# A minibinder's sheet against an HS6-type ribosomal protein

The starting design was a 91-residue minibinder that laid the face of a beta sheet against helices and loops of its target, the HS6-type ribosomal protein (S12/L30/L7a) from Thermotogales. Every structure and binding effect described here was predicted by computation, not measured.

Target sequence: MDEQKINKILTYMGFAARANKIAFGKDMLKEYLSDKRLRKKVLIVAKDAGERVKKDLKIRCEINNVPYIEIADKKTLAKAVGKINLSAVGILDENLAEAIIKLVHAE

Starting binder sequence: SSSKGVEVTIARGKDVMMMIKAKGVKDEEGEELARRMRRLAKEAGVDVKMIVWARGSVYVLIINVKDYEKVNRLIEKFIEETERVVAEVAN

Folding the sequences together gives this model.
Amino acid sequence: MDEQKINKILTYMGFAARANKIAFGKDMLKEYLSDKRLRKKVLIVAKDAGERVKKDLKIRCEINNVPYIEIADKKTLAKAVGKINLSAVGILDENLAEAIIKLVHAE
Amino acid sequence: SSSKGVEVTIARGKDVMMMIKAKGVKDEEGEELARRMRRLAKEAGVDVKMIVWARGSVYVLIINVKDYEKVNRLIEKFIEETERVVAEVAN
Repeated sequence: MDEQKINKILTYMGFAARANKIAFGKDMLKEYLSDKRLRKKVLIVAKDAGERVKKDLKIRCEINNVPYIEIADKKTLAKAVGKINLSAVGILDENLAEAIIKLVHAE
Repeated sequence: SSSKGVEVTIARGKDVMMMIKAKGVKDEEGEELARRMRRLAKEAGVDVKMIVWARGSVYVLIINVKDYEKVNRLIEKFIEETERVVAEVAN
């Protein structure tokens, strides 16, 4: 994935964060990933997140049919959404989640 | 840009990402403002992907803009509506 795509995803994440449309933390992410009322979801995970955390999140994404995307690092993700510690972020806005998924799959 | 209690932050490109801060506007009034903006977008024939009231601001996302003149006119209406609501609550 090229640098321009990564930067655009980070910008969308920051916008979602300001609009109170992100899920983060163990309990909220678990609820988010299994929420069938949300038709479009995406999970964004830091590349340097712990391997146990990544394994658990991959399994949850697979079970719930949620796209799993690894980009950047924990520091970069945290800065993009205005947080201190952040291994993974879910996008609560369905249209923005769809935009991110499409961006990942674009040439 | 800002005007008496309205502050607009906007990024223009293939997408338009916009935040309109509405000083003094409470959540009920802000949610109604967002609903009116959704109606304005529908009437203008602009597919606005996100219009959300949060933390004293309206957040607007338009993806893959084709007609910038139409979108710019819609944005002007969004700002005017926000200014009207802010002025109303200030008095």

Three binder side chains gathered around the target's Phe15: Met17 from strand 2, Met50 from strand 3 and Tyr59 from strand 4. Polar contacts bordered this hydrophobic center. Binder Asp15 formed a salt bridge with target Lys8 and a hydrogen bond with target Tyr12, while binder Lys49 made a backbone hydrogen bond to target Asn95. The binder's Val52, Ala54 and Arg55 met the target's Lys21, Ala19 and Asn20, respectively.

A script chose the mutations, all in the binder, and applied each set to the best design so far.

## Strand 4 and its neighbors

The first design carried R55T+Y59F. Binder Arg55, in a loop, had hydrogen-bonded to target Asn20, and Tyr59 had rested on target Phe15, Arg18 and Ala19, bonding to the Arg18 backbone. The variant was a weaker predicted hit than the starting design. No reliable pose emerged, but the loss of both original hydrogen-bonding groups is a plausible cause.

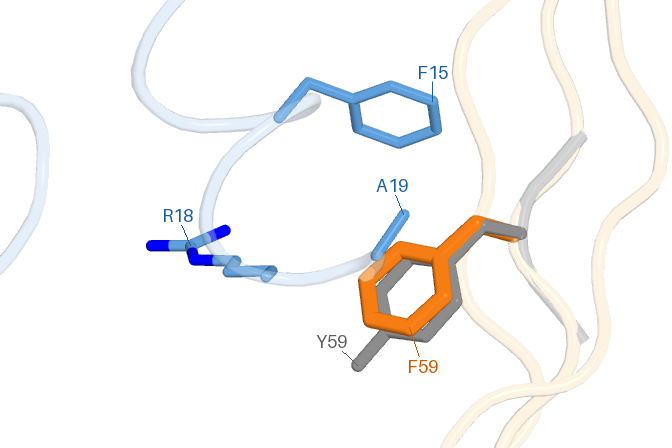
Y59F overlaid on the earlier pose near target Phe15, Arg18 and Ala19, with the old side chain gray, the new one orange and target residues blue. Only one of the repeated predictions is pictured each time, with dashes for its possible hydrogen bonds; the text goes by what most predictions agree on, which may be fewer bonds.

M19E+I63M changed binder Met19 on strand 2, which had no persistent target contact, and Ile63 on strand 4, which grazed target Ala99. This variant was modelled as a better binder than the starting design and was carried forward. Met63 lay against target Tyr12 and Ala99, and binder Leu61 gained contact with target Leu96. Glu19 found no steady partner, so methionine's longer reach is the likelier explanation, although neither mutation was tested alone.

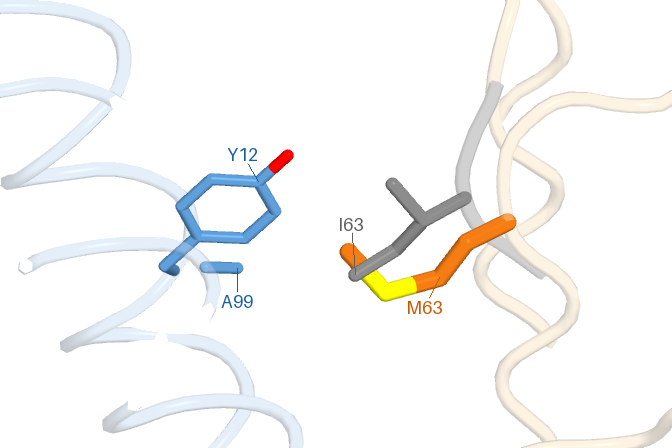
I63M beside target Tyr12 and Ala99.

M50K+V60M replaced binder Met50, which sat against target Phe15 and Asp93, and Val60 on strand 4, which only brushed that phenylalanine. Predicted recognition of the target was far poorer, and the pair was dropped. The binder could not be placed with confidence. Burying a charge beside the aromatic ring may have cost more than pairing with target Asp93 could repay.

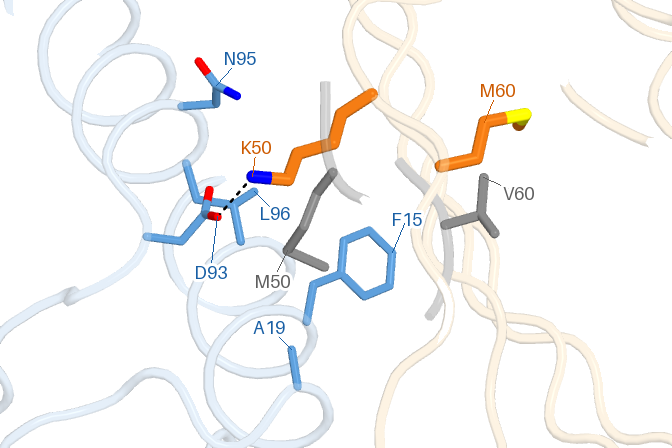
M50K+V60M with target Phe15, Ala19, Asp93, Asn95 and Leu96.

Next came K49N+R55W. Binder Lys49 had leaned on target Asn95 alongside its backbone bond, while Arg55 now touched target Asn20 and bonded to the Arg18 backbone. The pair was predicted to hurt binding severely and was set aside. With no dependable pose, the cause is uncertain, but asparagine tends to suit strands poorly, and tryptophan lacks arginine's flexible polar reach.

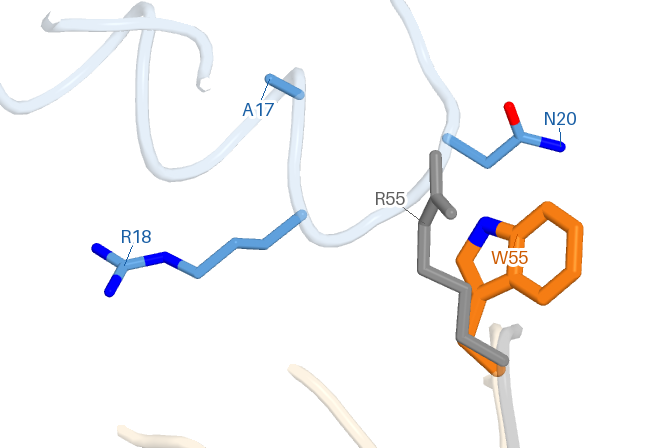
R55W near target Ala17, Arg18 and Asn20.

E19Q+M63I neutralized binder Glu19, which had no steady partner, and restored isoleucine where Met63 met target Tyr12 and Ala99. With these in place, the target was predicted to be engaged worse than by the best design so far, so Glu19 and Met63 stayed. Ile63 only skimmed both partners, though binder Leu61 gained target Phe15. This supported a need for reach at position 63, without excluding a role for the charge at 19.

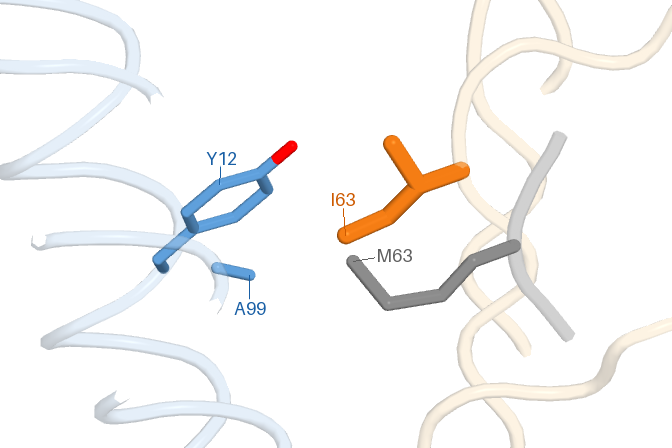
M63I beside target Tyr12 and Ala99.

## Strands 2 and 3 around the target's Phe15

D15E+M50G lengthened binder Asp15, which hydrogen-bonded to target Tyr12, and removed the Met50 side chain from target Phe15 and Asp93. Following these mutations, computed binding was sharply reduced, and neither was kept. No trustworthy pose was found. Glycine would probably leave a cavity in the interface and loosen the strand.

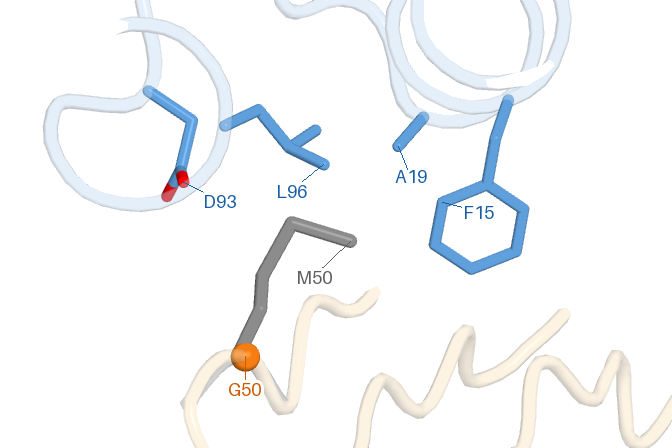
M50G overlaid on the earlier pose, with target Phe15, Ala19, Asp93 and Leu96.

K49Q+R55G altered the binder lysine at target Asn95 and the arginine at target Arg18 and Asn20. The result was a far weaker predicted hit than the best design so far and was discarded. Its placement was unresolved. Glycine could supply none of arginine's side-chain contacts, which may account for part of the loss.

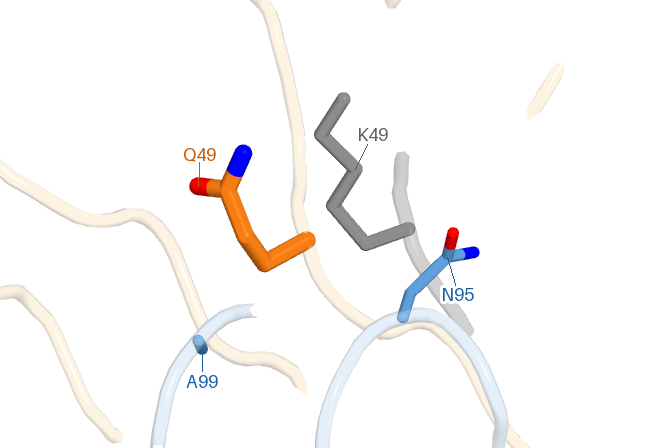
K49Q near target Asn95 and Ala99.

A54M+M63I enlarged binder Ala54, which nestled against target Ala19 and Asn20, and shortened Met63 at target Tyr12 and Ala99. The variant was modelled as a far worse binder than the best design so far, lacked a clear pose and was not retained. M63I had accompanied a smaller loss earlier, suggesting that bulk at position 54 added a penalty.

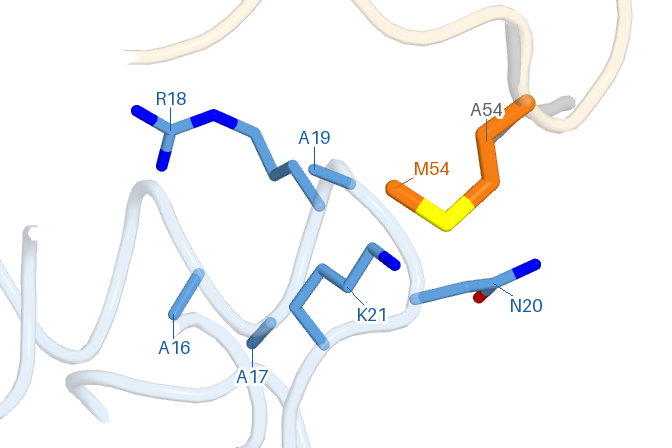
A54M overlaid on the earlier pose, beside target Ala16 through Lys21.

M17V+M50V exchanged two binder methionines, Met17 on target Thr11 and Phe15 and Met50 on target Phe15 and Asp93. Predicted recognition was much poorer, and both methionines stayed. The complex had no well-defined arrangement. Valine is hydrophobic and suits strands, but it was probably too short to cover the target's ring.

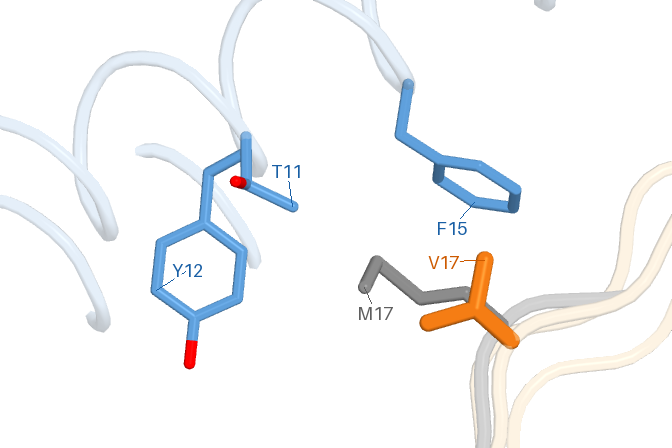
M17V overlaid on the earlier pose, with target Thr11, Tyr12 and Phe15.

Another design, M50F+Y59H, changed binder Met50 at target Phe15 and Asp93, and binder Tyr59 at target Phe15, Arg18 and Ala19. It was predicted to hurt binding greatly and went no further. No reliable pose was available to explain this. A rigid ring may have fitted poorly at position 50, and histidine offered less nonpolar surface than tyrosine.

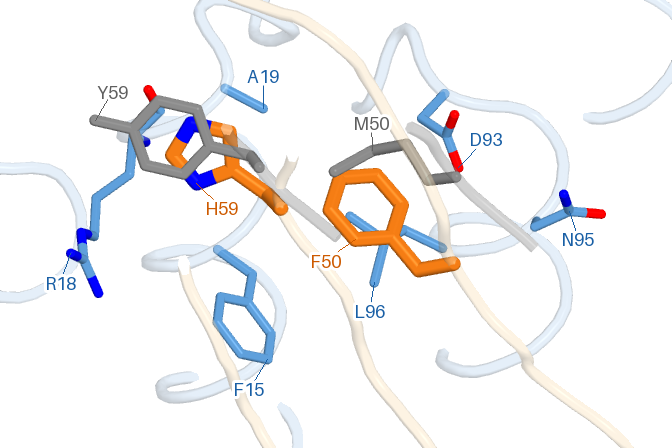
M50F+Y59H among target residues including Phe15, Arg18, Ala19 and Asp93.

## Along strand 3, from the target's Asn95 to its Asn20

K49V+Y68R replaced binder Lys49, at target Asn95, and Tyr68 in helix 2, which had no lasting target contact. With this pair in place, the target was predicted to be engaged better than by the best design so far, and both mutations were adopted. Val49 kept the backbone bond and packing at target Asn95 and added Leu96, while binder Leu61 shifted from target Leu96 to Tyr12 and Phe15. A nonpolar, strand-favoring residue plausibly suited this spot, though Arg68 may also have contributed.

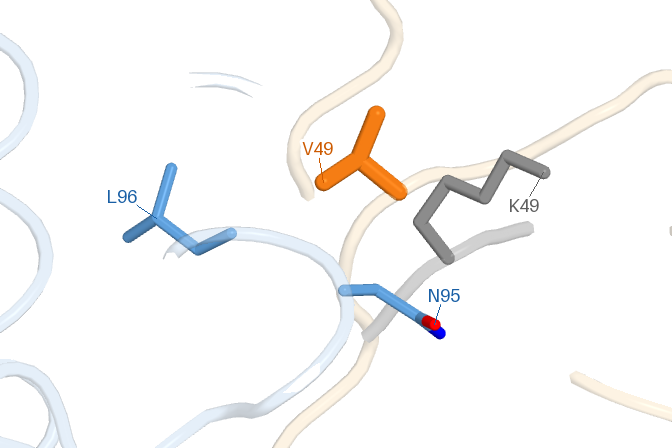
K49V beside target Asn95 and Leu96.

M50W+Y59W put tryptophans where binder Met50 had met target Phe15 and Asp93, and where Tyr59 had met target Phe15, Arg18 and Ala19. Following the change, modelled binding fell steeply, and the pair was rejected. Trp59 kept the same partners, while Trp50 added target Ala16, Ala19, Lys21 and Leu96 and a hydrogen bond to Asp93. However, binder Val49 lost target Leu96 and binder Val52 lost target Lys21, suggesting that the added bulk made contacts at its neighbors' expense.

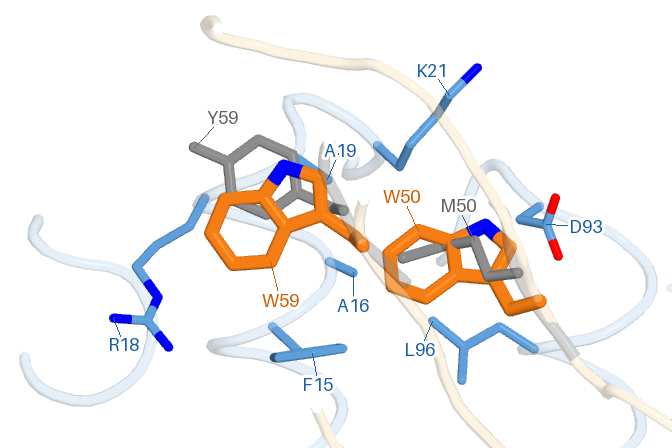
M50W+Y59W among target residues including Phe15, Arg18, Lys21, Asp93 and Leu96.

A54Q+M63L changed binder Ala54, against target Ala19 and Asn20, and Met63, against target Tyr12 and Ala99. This was a much weaker predicted hit than the best design so far and was left behind. Gln54 kept alanine's partners, but Leu63 no longer reached target Ala99. Binder Arg55 also lost its bond to target Arg18, and binder Leu61 lost target Tyr12. Shorter reach at 63 and crowding at 54 could both have mattered.

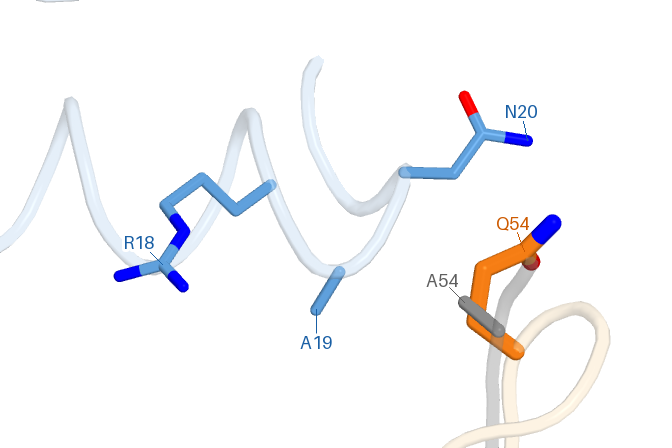
A54Q beside target Arg18, Ala19 and Asn20.

M50L+V52L placed leucines at binder Met50, on target Phe15 and Asp93, and Val52, on target Lys21. The variant was computed to be a far worse binder than the best design so far and was dropped. Leu50 retained only target Phe15, Leu52 left target Lys21 for glancing contacts with Ala19 and Asp93, and binder Val49 lost target Leu96. Shape apparently mattered even when hydrophobic character was conserved.

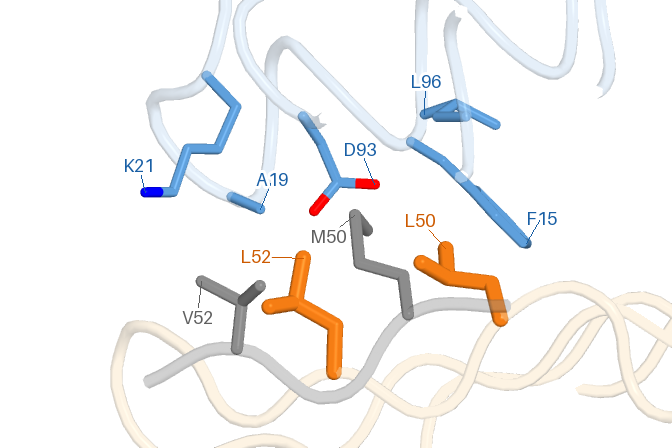
M50L+V52L with target Phe15, Ala19, Lys21, Asp93 and Leu96.

## The target helix bearing Lys8 and Tyr12

V52A+L61Q trimmed binder Val52, at target Lys21, and put an amide on strand 4 where Leu61 had covered target Tyr12 and Phe15. Predicted recognition was far poorer, and neither mutation was kept. The pose was uncertain, but a polar group between aromatic rings would probably shed water without finding good replacement hydrogen bonds.

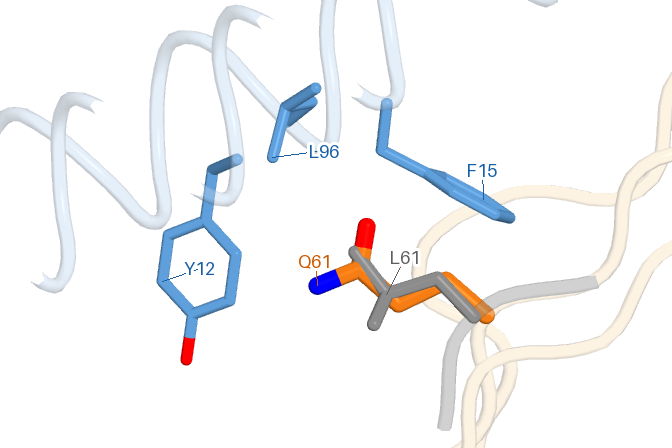
L61Q overlaid on the earlier pose, with target Tyr12, Phe15 and Leu96.

Next came K14D+V89I. Binder Lys14, in a loop, had made marginal contact with target Lys8, and binder Val89 in helix 2 had no steady partner. The pair was predicted to help binding and was carried forward. Neither new residue contacted the target consistently, and binder Arg55 lost its bond to the target's Arg18 backbone, so the contacts did not explain the gain. Relief of charge repulsion near target Lys8 is one possibility.

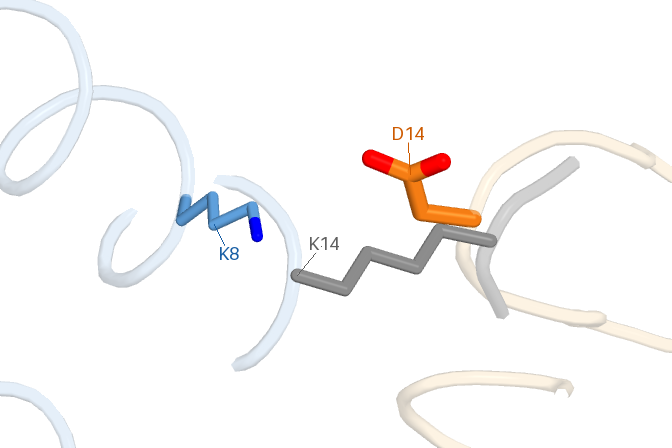
K14D near target Lys8.

M17V+L61F changed binder Met17, on target Thr11 and Phe15, and Leu61, on target Tyr12 and Phe15. With these in place, modelled engagement was far worse than for the best design so far, and the pair was discarded. Val17 lost target Thr11, Phe61 traded target Phe15 for Leu96, and binder Asp15 stopped packing against target Tyr12. Poorer coverage of this helix probably outweighed the return of Arg55's bond to target Arg18.

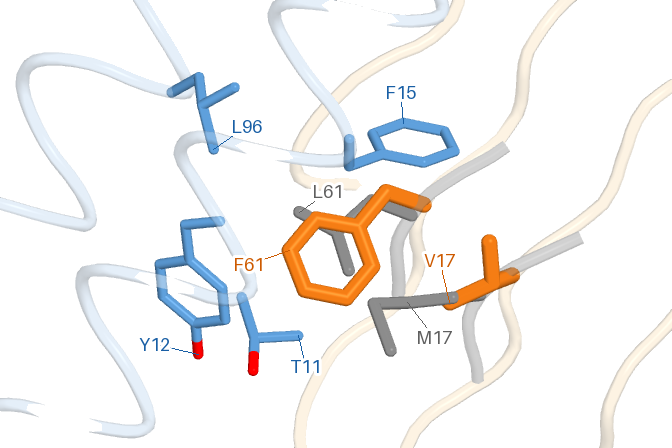
M17V+L61F with target Thr11, Tyr12, Phe15 and Leu96.

## The target surface from Asp93 to Ala99

V49K+V52S replaced binder Val49, on target Asn95 and Leu96, and Val52, on target Lys21. Following these mutations, predicted binding was greatly reduced, and both valines stayed. Lys49 made the backbone bond to target Asn95 but missed Leu96, which binder Leu61 picked up, and Ser52 only grazed target Ala19 and Lys21. The loss of the valines' nonpolar packing was the likely cost.

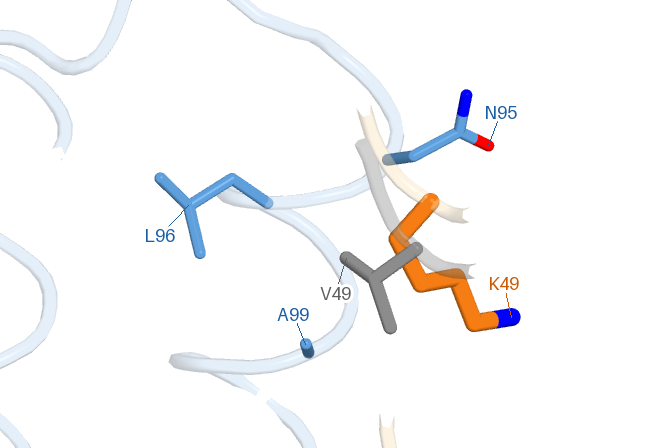
V49K near target Asn95, Leu96 and Ala99.

M50W+M63Y introduced rings at binder Met50, on target Phe15 and Asp93, and Met63, on target Tyr12 and Ala99. The design was a far weaker predicted hit than the best design so far and was not adopted. Tyr63 kept methionine's partners, Trp50 spread onto target Ala19 and Leu96 and bonded to Asp93, and binder Asp15 regained its salt bridge to target Lys8. As in the other M50W design, binder Val49 and Val52 lost target Leu96 and Lys21, pointing to crowding by tryptophan.

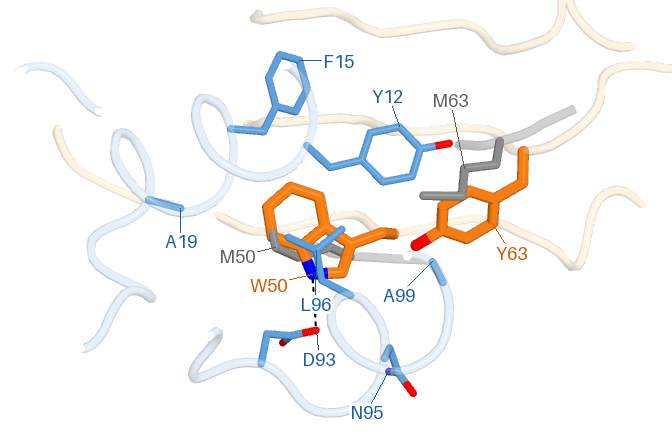
M50W+M63Y among target residues including Tyr12, Phe15, Asp93, Leu96 and Ala99.

## The whole interface

The best design overall combined M19E+I63M, K49V+Y68R and K14D+V89I. It was predicted to bind far better than the starting design, with a confidently modelled interface.

Final binder sequence: SSSKGVEVTIARGDDVMMEIKAKGVKDEEGEELARRMRRLAKEAGVDVVMIVWARGSVYVLIMNVKDREKVNRLIEKFIEETERVVAEIAN

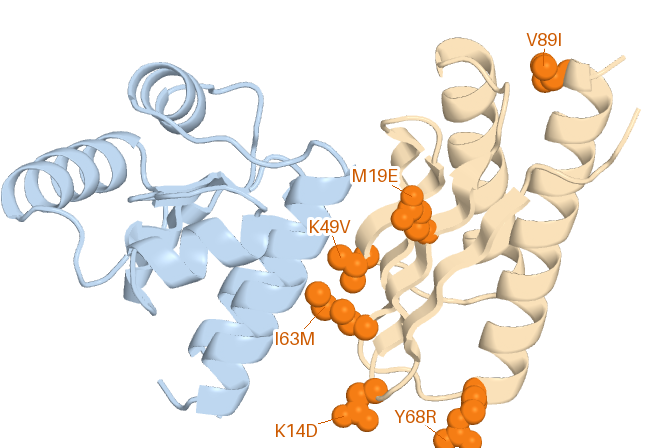
The final complex, with the target pale blue, the binder pale orange and side chains that differ from the start as orange spheres.

The predictions favored a closely fitted nonpolar face around the target's Tyr12 and Phe15. On the binder, this meant flexible methionines at 17 and 50, leucine at 61, and a methionine at 63 long enough to span target Tyr12 and Ala99. Compact residues suited the rest of strand 3: Val49 at target Asn95 and Leu96, Val52 at target Lys21, and Ala54 at target Ala19. Binder Tyr59 combined packing with a hydrogen bond to the target's Arg18 backbone, while binder Asp15 and Arg55 bonded to target Tyr12 and Asn20.

The predictions disfavored every design that replaced binder Met50 or Arg55, as well as those that shortened 17 or 63, enlarged 54, or put polar residues at 52 or 61. Because mutations came in pairs, these preferences remain inferences, and the roles of binder Asp14, Glu19, Arg68 and Ile89 were unresolved. Overall, the modelled target favored side chains that reached its surface while leaving room for their neighbors to do the same.